# Editing an antibody Fv against an acylphosphatase from Digenea

Target acylphosphatase: MSRLRKCDFEVFGRVQGVFFRKYASEYARKLDLVGWIKNTENNTVCGTFEGNEESVNLFKKWLTTTGSPKSRIDRCEFSSEKSIAERNFEGFVIRR

Starting heavy and light chains: VH: EVKLHQSGAELVNPGASVKISCKAPGYLFSHSRMEWVKQRPGHGLEWIGEINPKKGKTNYNEKFKDKATFTADTSSNTAYMQLSSLTSDDSAVYYCAKLVYLYWGQGTTVTVSS VL: DIELTQSPSSMYASLGERVTITCKASQDNPIIFNWFQQKPGKSPKTLIYHISLLEDGVPSRFSGSGSGQDYSLIISSLEFEDMGIYYCLQQGASFATFGGGTKLELK

Predicted structure:
């Protein structure tokens, strides 16, 4: 039985102005994740994602090790991790 | 090991159709896309397209949009690919896969008789 | 067409030799870039994902690198069990394309 997970995140480093949200959102959609991602006023990127546990684990790996081609990831913080019964978003979108 | 199980080999006449099944564990099936790949002898691997099993939404490689039709049955955790109007160019091994999770089926050999 | 040009199409190498296989993408910086190994009669097996990350259980003699359009798989010291066919894969938002394959044979 598939286990759906929810996770919030914030990525620190050179992650704004490097197409980070574009690459992240495209990868998240390929993983069938839903949620959102945005730039913060603190030069970080944050958001939330939900989906099957395997997709969540792969996205977490990408956020910590890979990022967009010109990004530099110094660290990524994950929070509010929990199991959910159903996904609460219709797709994966970039927010303001 | 192998988490995707496909139906057995098919020998079919030109002009006919064939339907290949691919069963996955429930934890894997419903919330991830299923993809299909063709491998002809000497021609490597070709991506045919994908289906979202829960919504039934499909995305086909343009080369295969008039050849392949995907369906899925979430109650049986089984995806299907139907190949229509078969010719000798359709003789190949066909894989189901969840490529982003790095899982492959064992392959189904389709042989279109002359 | 979106293409992924893999080189060489085949090669012979000796045990212990360094082997390099390359792929050139028709588009820059694909969303996903992976490497697979396929043995005769078997399904492809993933070696490397996200350009350079080794799949669990893959020997450390395998490595991957690349950016832009140019990607490489390297076997630092060839072993007998490394014979087979190697494929690269790129995926973007609405497509996936495999390289043509590299058949690696023992000299």
């Amino acid at each position: 039985m598939s286990r759906l997970r929810k996770c919030d995140f914030e990525v620190f480093g050179r992650v704004q102005g490097v197409f980070f949200r574009k690459y992240a959102s495209e990868y998240a959609r390929k993983l069938d994740l839903v949620g959102w991602i945005k730039n913060t006023e603190n030069n970080t990127v944050c958001g939330t994602f939900e989906g099957n546990e395997e997709s969540v684990n792969l996205f977490k790996k990408w956020l910590t090790t890979t990022g967009s081609p010109k990004s530099r990831i110094d660290r990524c913080e994950f929070s509010s991790e929990k199991s959910i019964a159903e996904r609460n978003f219709e797709g994966f979108v970039i927010r303001r | 090991e192998v988490k995707l199980h496909q139906s057995g080999a098919e020998l079919v006449n030109p002009g006919a159709s064939v339907k290949i099944s691919c069963k996955a564990p429930g934890y894997l099936f419903s919330h991830s896309r299923m993809e299909w790949v063709k491998q002809r002898p000497g021609h490597g691997l070709e991506w045919i397209g994908e289906i979202n099993p829960k919504k039934g939404k499909t995305n086909y490689n343009e080369k295969f949009k008039d050849k392949a039709t995907f369906t899925a049955d979430t109650s049986s955790n089984t995806a299907y690919m139907q190949l229509s109007s078969l010719t000798s160019d359709d003789s190949a091994v066909y894989y189901c896969a969840k490529l982003v999770y790095l899982y492959w089926g064992q392959g189904t050999t389709v042989t279109v008789s002359s | 067409d979106i293409e992924l040009t893999q080189s060489p199409s085949s090669m012979y190498a000796s045990l212990g030799e360094r082997v390099t296989i390359t792929c050139k993408a028709s588009q820059d910086n694909p969303i996903i870039f992976n490497w697979f190994q396929q043995k005769p009669g078997k399904s492809p097996k993933t070696l490397i994902y996200h350009i350079s990350l080794l799949e669990d259980g893959v020997p450390s003699r395998f490595s991957g690198s690349g950016s832009g359009q140019d990607y490489s798989l390297i076997i630092s010291s060839l072993e007998f069990e490394d014979m087979g066919i190697y494929y690269c894969l790129q995926q973007g938002a609405s497509f996936a394309t495999f390289g043509g394959g590299t058949k690696l044979e023992l000299k």

Numbering is sequential along each chain. Structures and binding changes alike are computed, and none has been confirmed by measurement.

The site is mostly helical. The light chain covers target Y23, E26, Y27, K61 and W62, while heavy CDR-H3 lies against target L31, E54, S55 and L58. CDR-H1 reaches the target's N-terminus, D32 and N52, and both chains meet target K30. Each variant is built on the running best and compared with it.

## Light S94T

The predicted consequence of light S94T is preserved binding. This CDR-L3 serine only grazes target K30, and threonine makes no lasting contact. Heavy L28 picks up packing on target E54, to no evident benefit. We keep the serine.

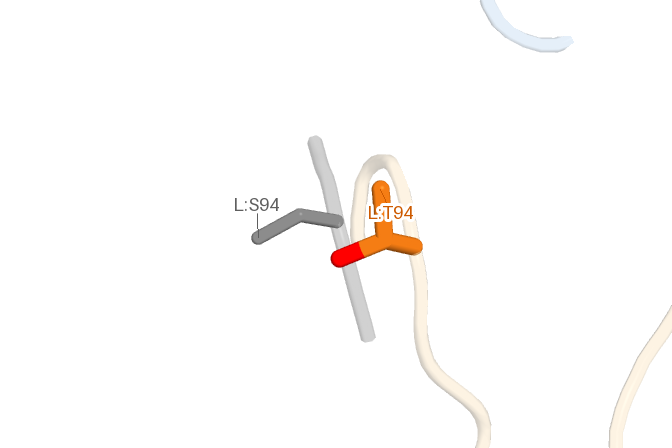
Light S94T, with no target residue near enough to draw; in all close-ups the old side chain is gray, the new one orange and target residues blue. Each close-up shows one of several predicted models, with close polar atoms joined by dashes; the text follows the consensus of the predictions, so the two can differ.

## Heavy S32R

Heavy S32R is predicted to reduce affinity. The CDR-H1 serine brushes target D32 and N52. Arginine packs on that aspartate without forming a salt bridge, while heavy R33 loses its own salt bridge and backbone hydrogen bond to it. Heavy H31 also loses its backbone bond to target N52. The long side chain probably displaces its neighbours, and we drop it.

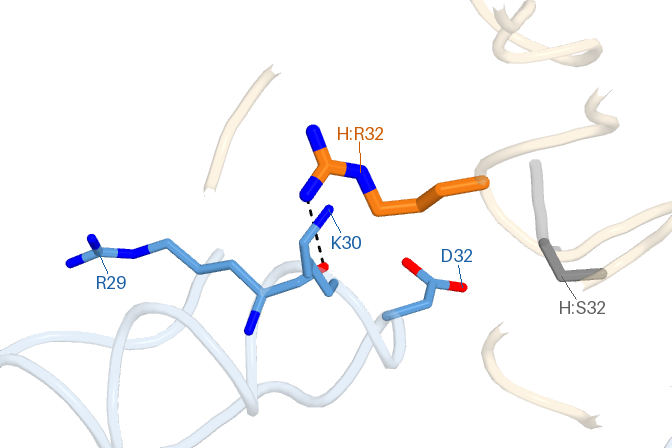
Heavy S32R with target R29, K30 and D32, the old binder laid onto the new pose.

## Light Y49F

For this binder, light Y49F is neutral in the prediction. The framework tyrosine lightly touches target L58 and K61, and phenylalanine packs on K61. The hydroxyl seems dispensable, but removing it gains nothing, so tyrosine stays.

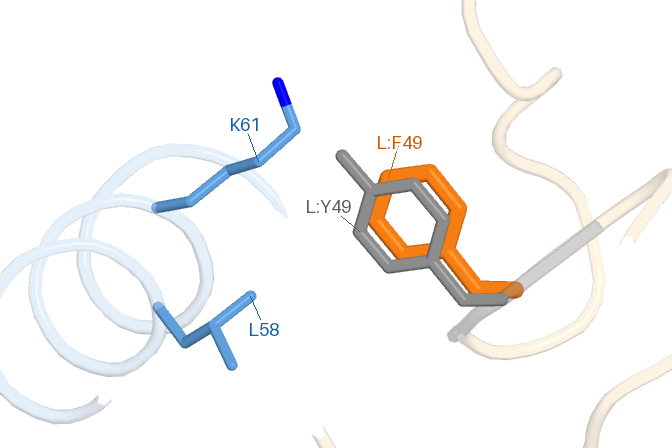
Light Y49F with target L58 and K61.

## Light L53Q

Light L53Q leaves predicted binding about where it was. The CDR-L2 leucine packs on target K61; glutamine does the same and extends to target T65. The position evidently tolerates a polar side chain, but the extra packing does not earn it a place.

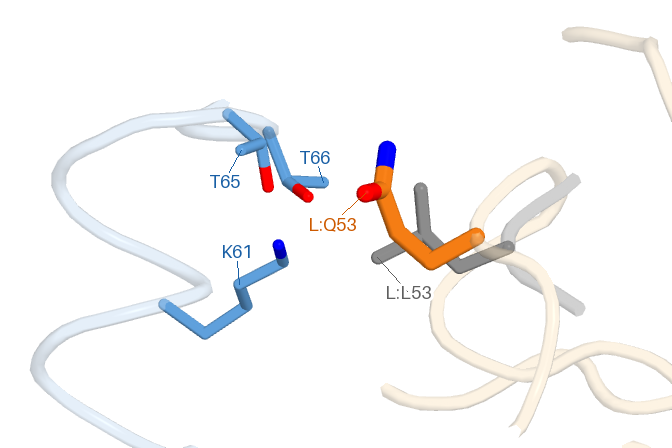
Light L53Q with target K61, T65 and T66.

## Light I32Y

Light I32Y comes out as affinity-reducing in the model. Both residues pack on target Y27 from CDR-L1, but with tyrosine, light G92 loses its backbone hydrogen bond to target K30. The ring may crowd the neighbouring CDR-L3. Isoleucine stays.

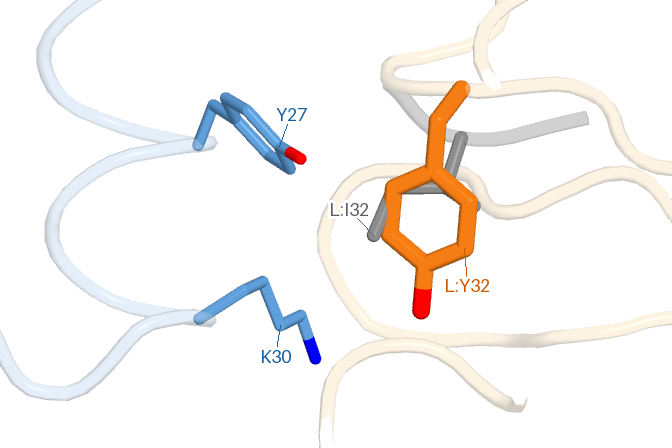
Light I32Y with target Y27 and K30.

## Heavy S32Y

Heavy S32Y is predicted to hinder binding severely. Where serine hardly touches, tyrosine packs on target N52 and hydrogen-bonds to it, and nearby binder residues gain packing on target L58. Yet the heavy H31 bond to target N52 and the heavy R33 salt bridge go, just as with arginine, and heavy V100 leaves target L31. Two chemically different large residues causing similar damage suggests a limit on size. We keep serine.

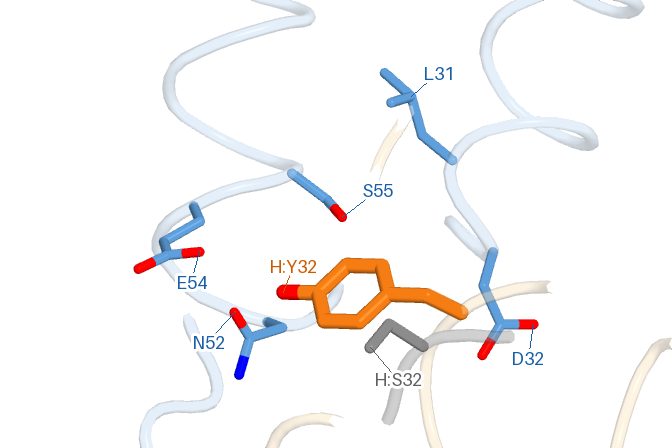
Heavy S32Y with target L31, D32, N52, E54 and S55.

## Heavy Y101R

The computed consequence of heavy Y101R is much weaker binding. This CDR-H3 tyrosine packs on target E54, S55 and L58 and hydrogen-bonds to target N52, S55 and the L31 backbone. Arginine keeps the S55 bond and forms a salt bridge with E54, but gives up the rest, and CDR-H1 loses several hydrogen bonds. A charge pair apparently cannot replace the ring's broad fit, so tyrosine stays.

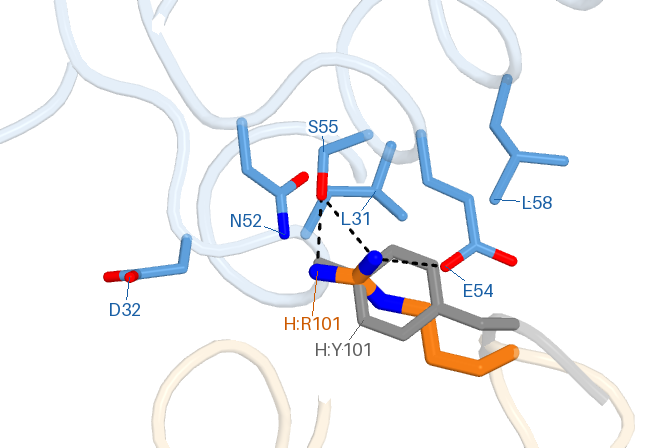
Heavy Y101R with target L31, D32, N52, E54, S55 and L58.

## Light F95W

Light F95W is predicted to be affinity-neutral. Phenylalanine and tryptophan both merely skim target K30 from CDR-L3. The larger ring finds no new surface, and we leave it out.

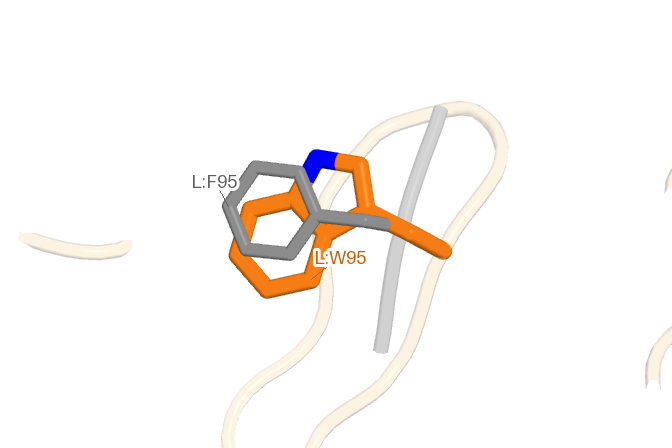
Light F95W, with no target residue close enough to show.

## Heavy Y103W

Heavy Y103W makes little difference to modelled binding. The CDR-H3 tyrosine packs on target E54 and hydrogen-bonds to it, whereas tryptophan only brushes it. Heavy L28 gains packing on target N52, which may compensate. The hydrogen bond looks expendable in this setting, though tyrosine is retained.

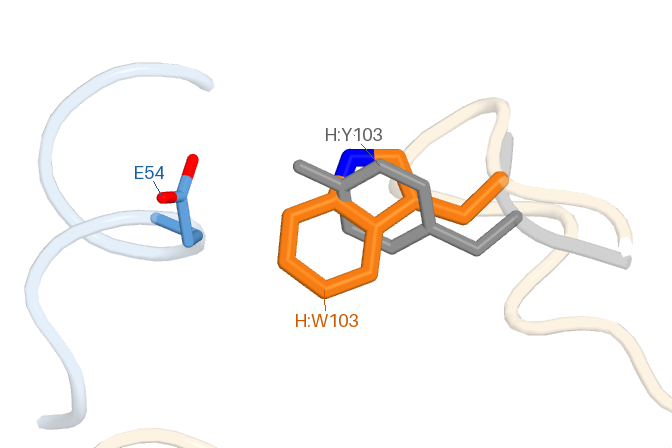
Heavy Y103W with target E54.

## Heavy Y103L

With heavy Y103L, predicted binding weakens. Leucine has no steady contact with the target. Heavy H31 also loses its bond to target N52, and heavy R33 loses its bond to the target R29 backbone and its packing on K30. Since tryptophan is tolerated with little direct contact, I suspect an aromatic ring here helps hold the heavy loops in place. The edit is dropped.

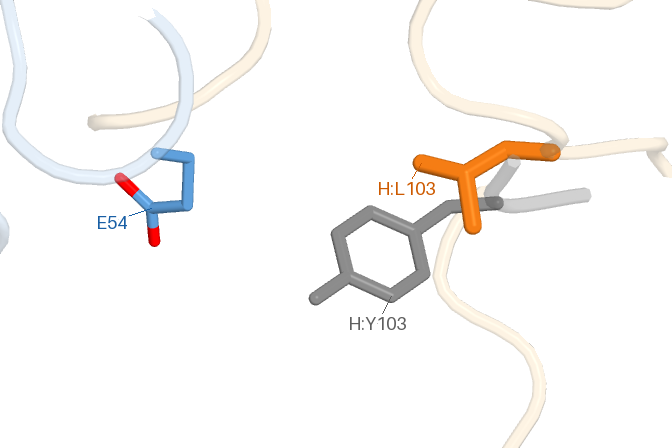
Heavy Y103L with target E54.

## Light S94N

Light S94N reads as affinity-neutral in the calculation. Like threonine, asparagine gives up the serine's faint touch on target K30 and finds nothing else. The position appears peripheral, and the running best is unchanged.

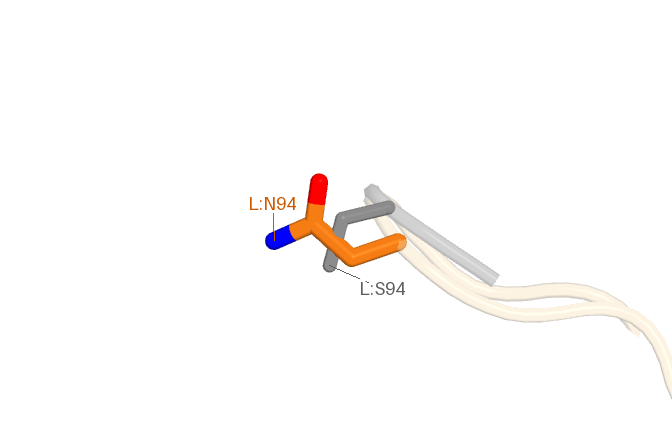
Light S94N, with no target residue in drawing range.

## Heavy K54R

Heavy K54R is predicted to help binding. The CDR-H2 lysine has no stable target contact. Arginine forms a salt bridge with target D32 and packs on target R87, despite their like charges. Heavy N52 also gains a hydrogen bond to target D32, while heavy R33 gives up its salt bridge and backbone bond there.

In effect, CDR-H2 takes over the aspartate. The charge is unchanged, so the advantage probably lies in the guanidinium group's reach and flat shape, which suit both pairing with a carboxylate and lying against another arginine. This variant becomes the running best.

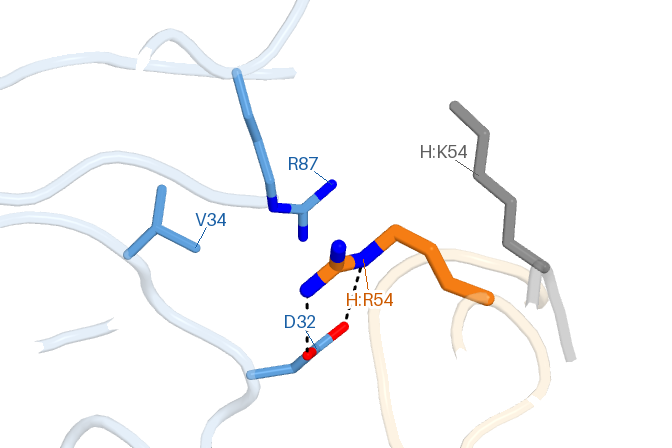
Heavy K54R with target D32, V34 and R87.

## Light L53D

Light L53D, added to heavy K54R, strengthens predicted binding. Aspartate keeps the leucine's packing on target K61 and adds both packing and a hydrogen bond to target T65. Glutamine reached that threonine without benefit, albeit before heavy K54R, so the hydrogen bond may be the difference. A negative charge should also suit the nearby lysine, although no salt bridge appears.

The heavy chain shifts too. Heavy E35 forms a salt bridge with target K30, heavy R33 no longer holds its like charge near that lysine, and heavy L99 packs on target E54 and S55. In exchange, heavy V100 leaves target L31 and heavy Y101 loses its bond to target N52. The gain may come partly from this reseating, and we carry the edit forward.

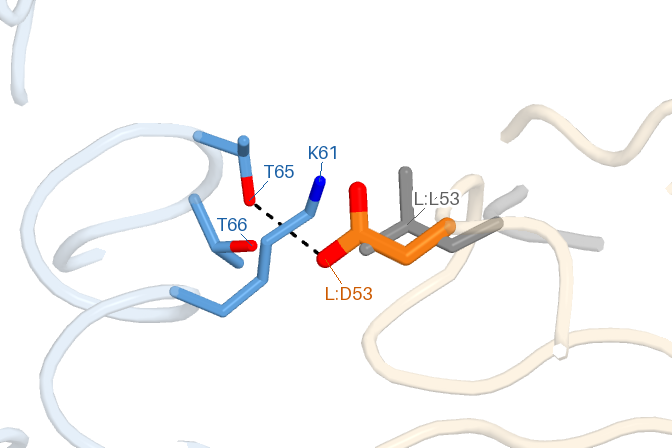
Light L53D with target K61, T65 and T66.

## Heavy Y27S

Heavy Y27S lowers computed affinity. In the running best, this CDR-H1 tyrosine packs on target R3. Serine instead contacts target M1 and S2, with a backbone hydrogen bond to S2. Heavy H31 loses its hold on target L4 and N52, the heavy E35 salt bridge breaks, and heavy R33 again brings its charge near target K30. The ring may brace the loop, and we keep it.

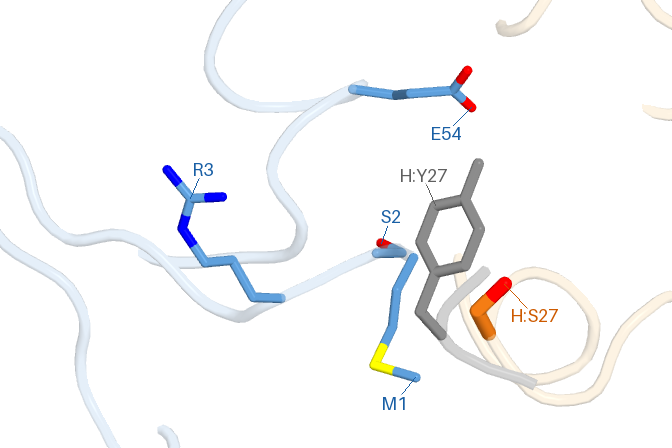
Heavy Y27S with target M1, S2, R3 and E54.

## Light N29E

For this design, light N29E is expected to be binding-neutral. The CDR-L1 asparagine packs on target Y23 and P69 and makes a backbone hydrogen bond to Y23. Glutamate keeps that bond and the proline contact, trading packing on Y23 for a further hydrogen bond to it. The exchange looks even, so asparagine stays.

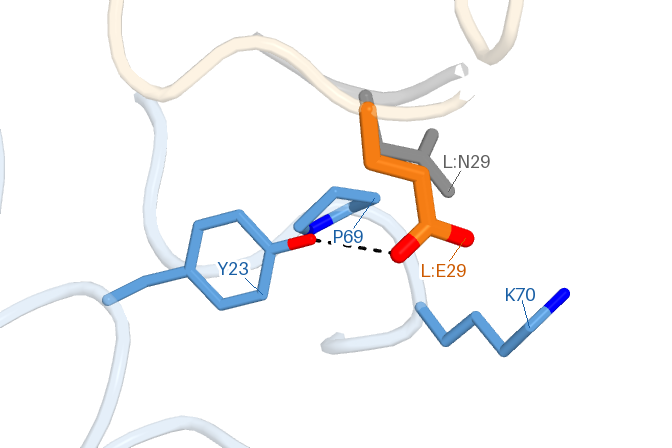
Light N29E with target Y23, P69 and K70.

## Light I32V

Light I32V preserves binding in the model. Valine packs on target Y27 as isoleucine does, and nothing else changes. Taken with the tyrosine variant, this suggests the position accepts trimming more readily than added bulk. We keep isoleucine.

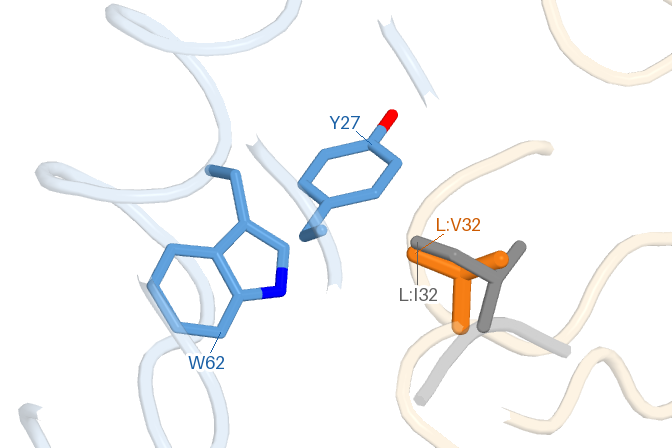
Light I32V with target Y27 and W62.

## Light N29I

Light N29I brings a large drop in predicted affinity. Isoleucine hardly reaches target Y23, losing the backbone hydrogen bond and the packing on P69. Across the interface, heavy L99 comes off target E54, S55 and L58. Because glutamate is tolerated, a branched, nonpolar side chain may be unable to support the same loop placement. The edit is not kept.

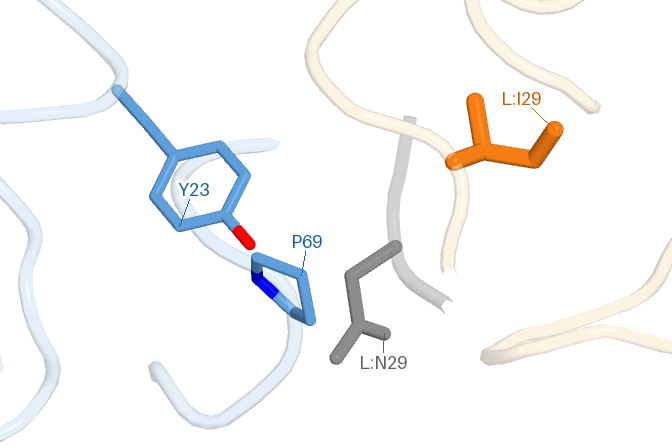
Light N29I with target Y23 and P69.

## The resulting design

The overall best carries heavy K54R and light L53D. Its predicted binding is far better than that of the start, and its interface is modelled with confidence.

Final sequences: VH: EVKLHQSGAELVNPGASVKISCKAPGYLFSHSRMEWVKQRPGHGLEWIGEINPRKGKTNYNEKFKDKATFTADTSSNTAYMQLSSLTSDDSAVYYCAKLVYLYWGQGTTVTVSS VL: DIELTQSPSSMYASLGERVTITCKASQDNPIIFNWFQQKPGKSPKTLIYHISDLEDGVPSRFSGSGSGQDYSLIISSLEFEDMGIYYCLQQGASFATFGGGTKLELK

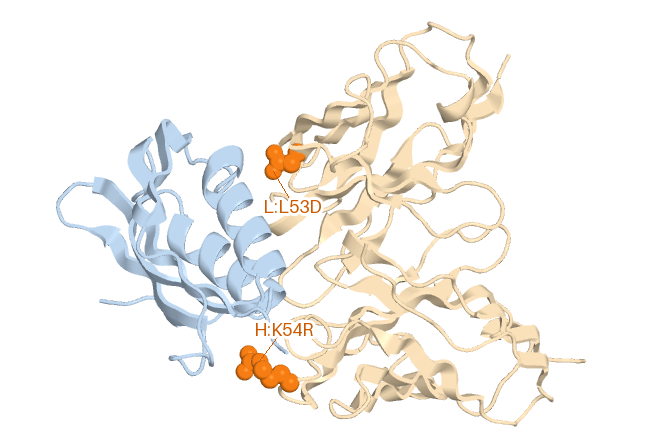
The whole final complex, with the target pale blue, the binder pale orange and the side chains that differ from the start as orange spheres.

## What this target wants

The predictions favor polar partners at both flanks of the site: arginine at heavy 54 for target D32 and R87, and aspartate at light 53 for target T65, beside K61. Between them, target K30 pairs with heavy E35 and E50, while heavy R33 bonds to the nearby target backbone.

On the helices, the models favor compact aliphatic residues at light 31 and 32, with light H50, against target Y27. Heavy L99, heavy L102 and light Y49 cover target L58. Light 29 does best with a polar residue that preserves the backbone bond to target Y23.

Aromatic rings are favored at heavy 27 and 103. Tyrosine is also preferred to arginine at heavy 101, though that comparison comes from the starting design, and the tyrosine is not among the final model's main contacts. Light 49, 94 and 95 tolerate the conservative edits tried, without gain.

The predictions argue against bulk at heavy 32 or light 32, and against isoleucine at light 29. Above all, they favor protecting the backbone hydrogen bond from heavy H31 to target N52: every variant that loses it is predicted to bind worse, even when the edited residue gains an attractive contact of its own.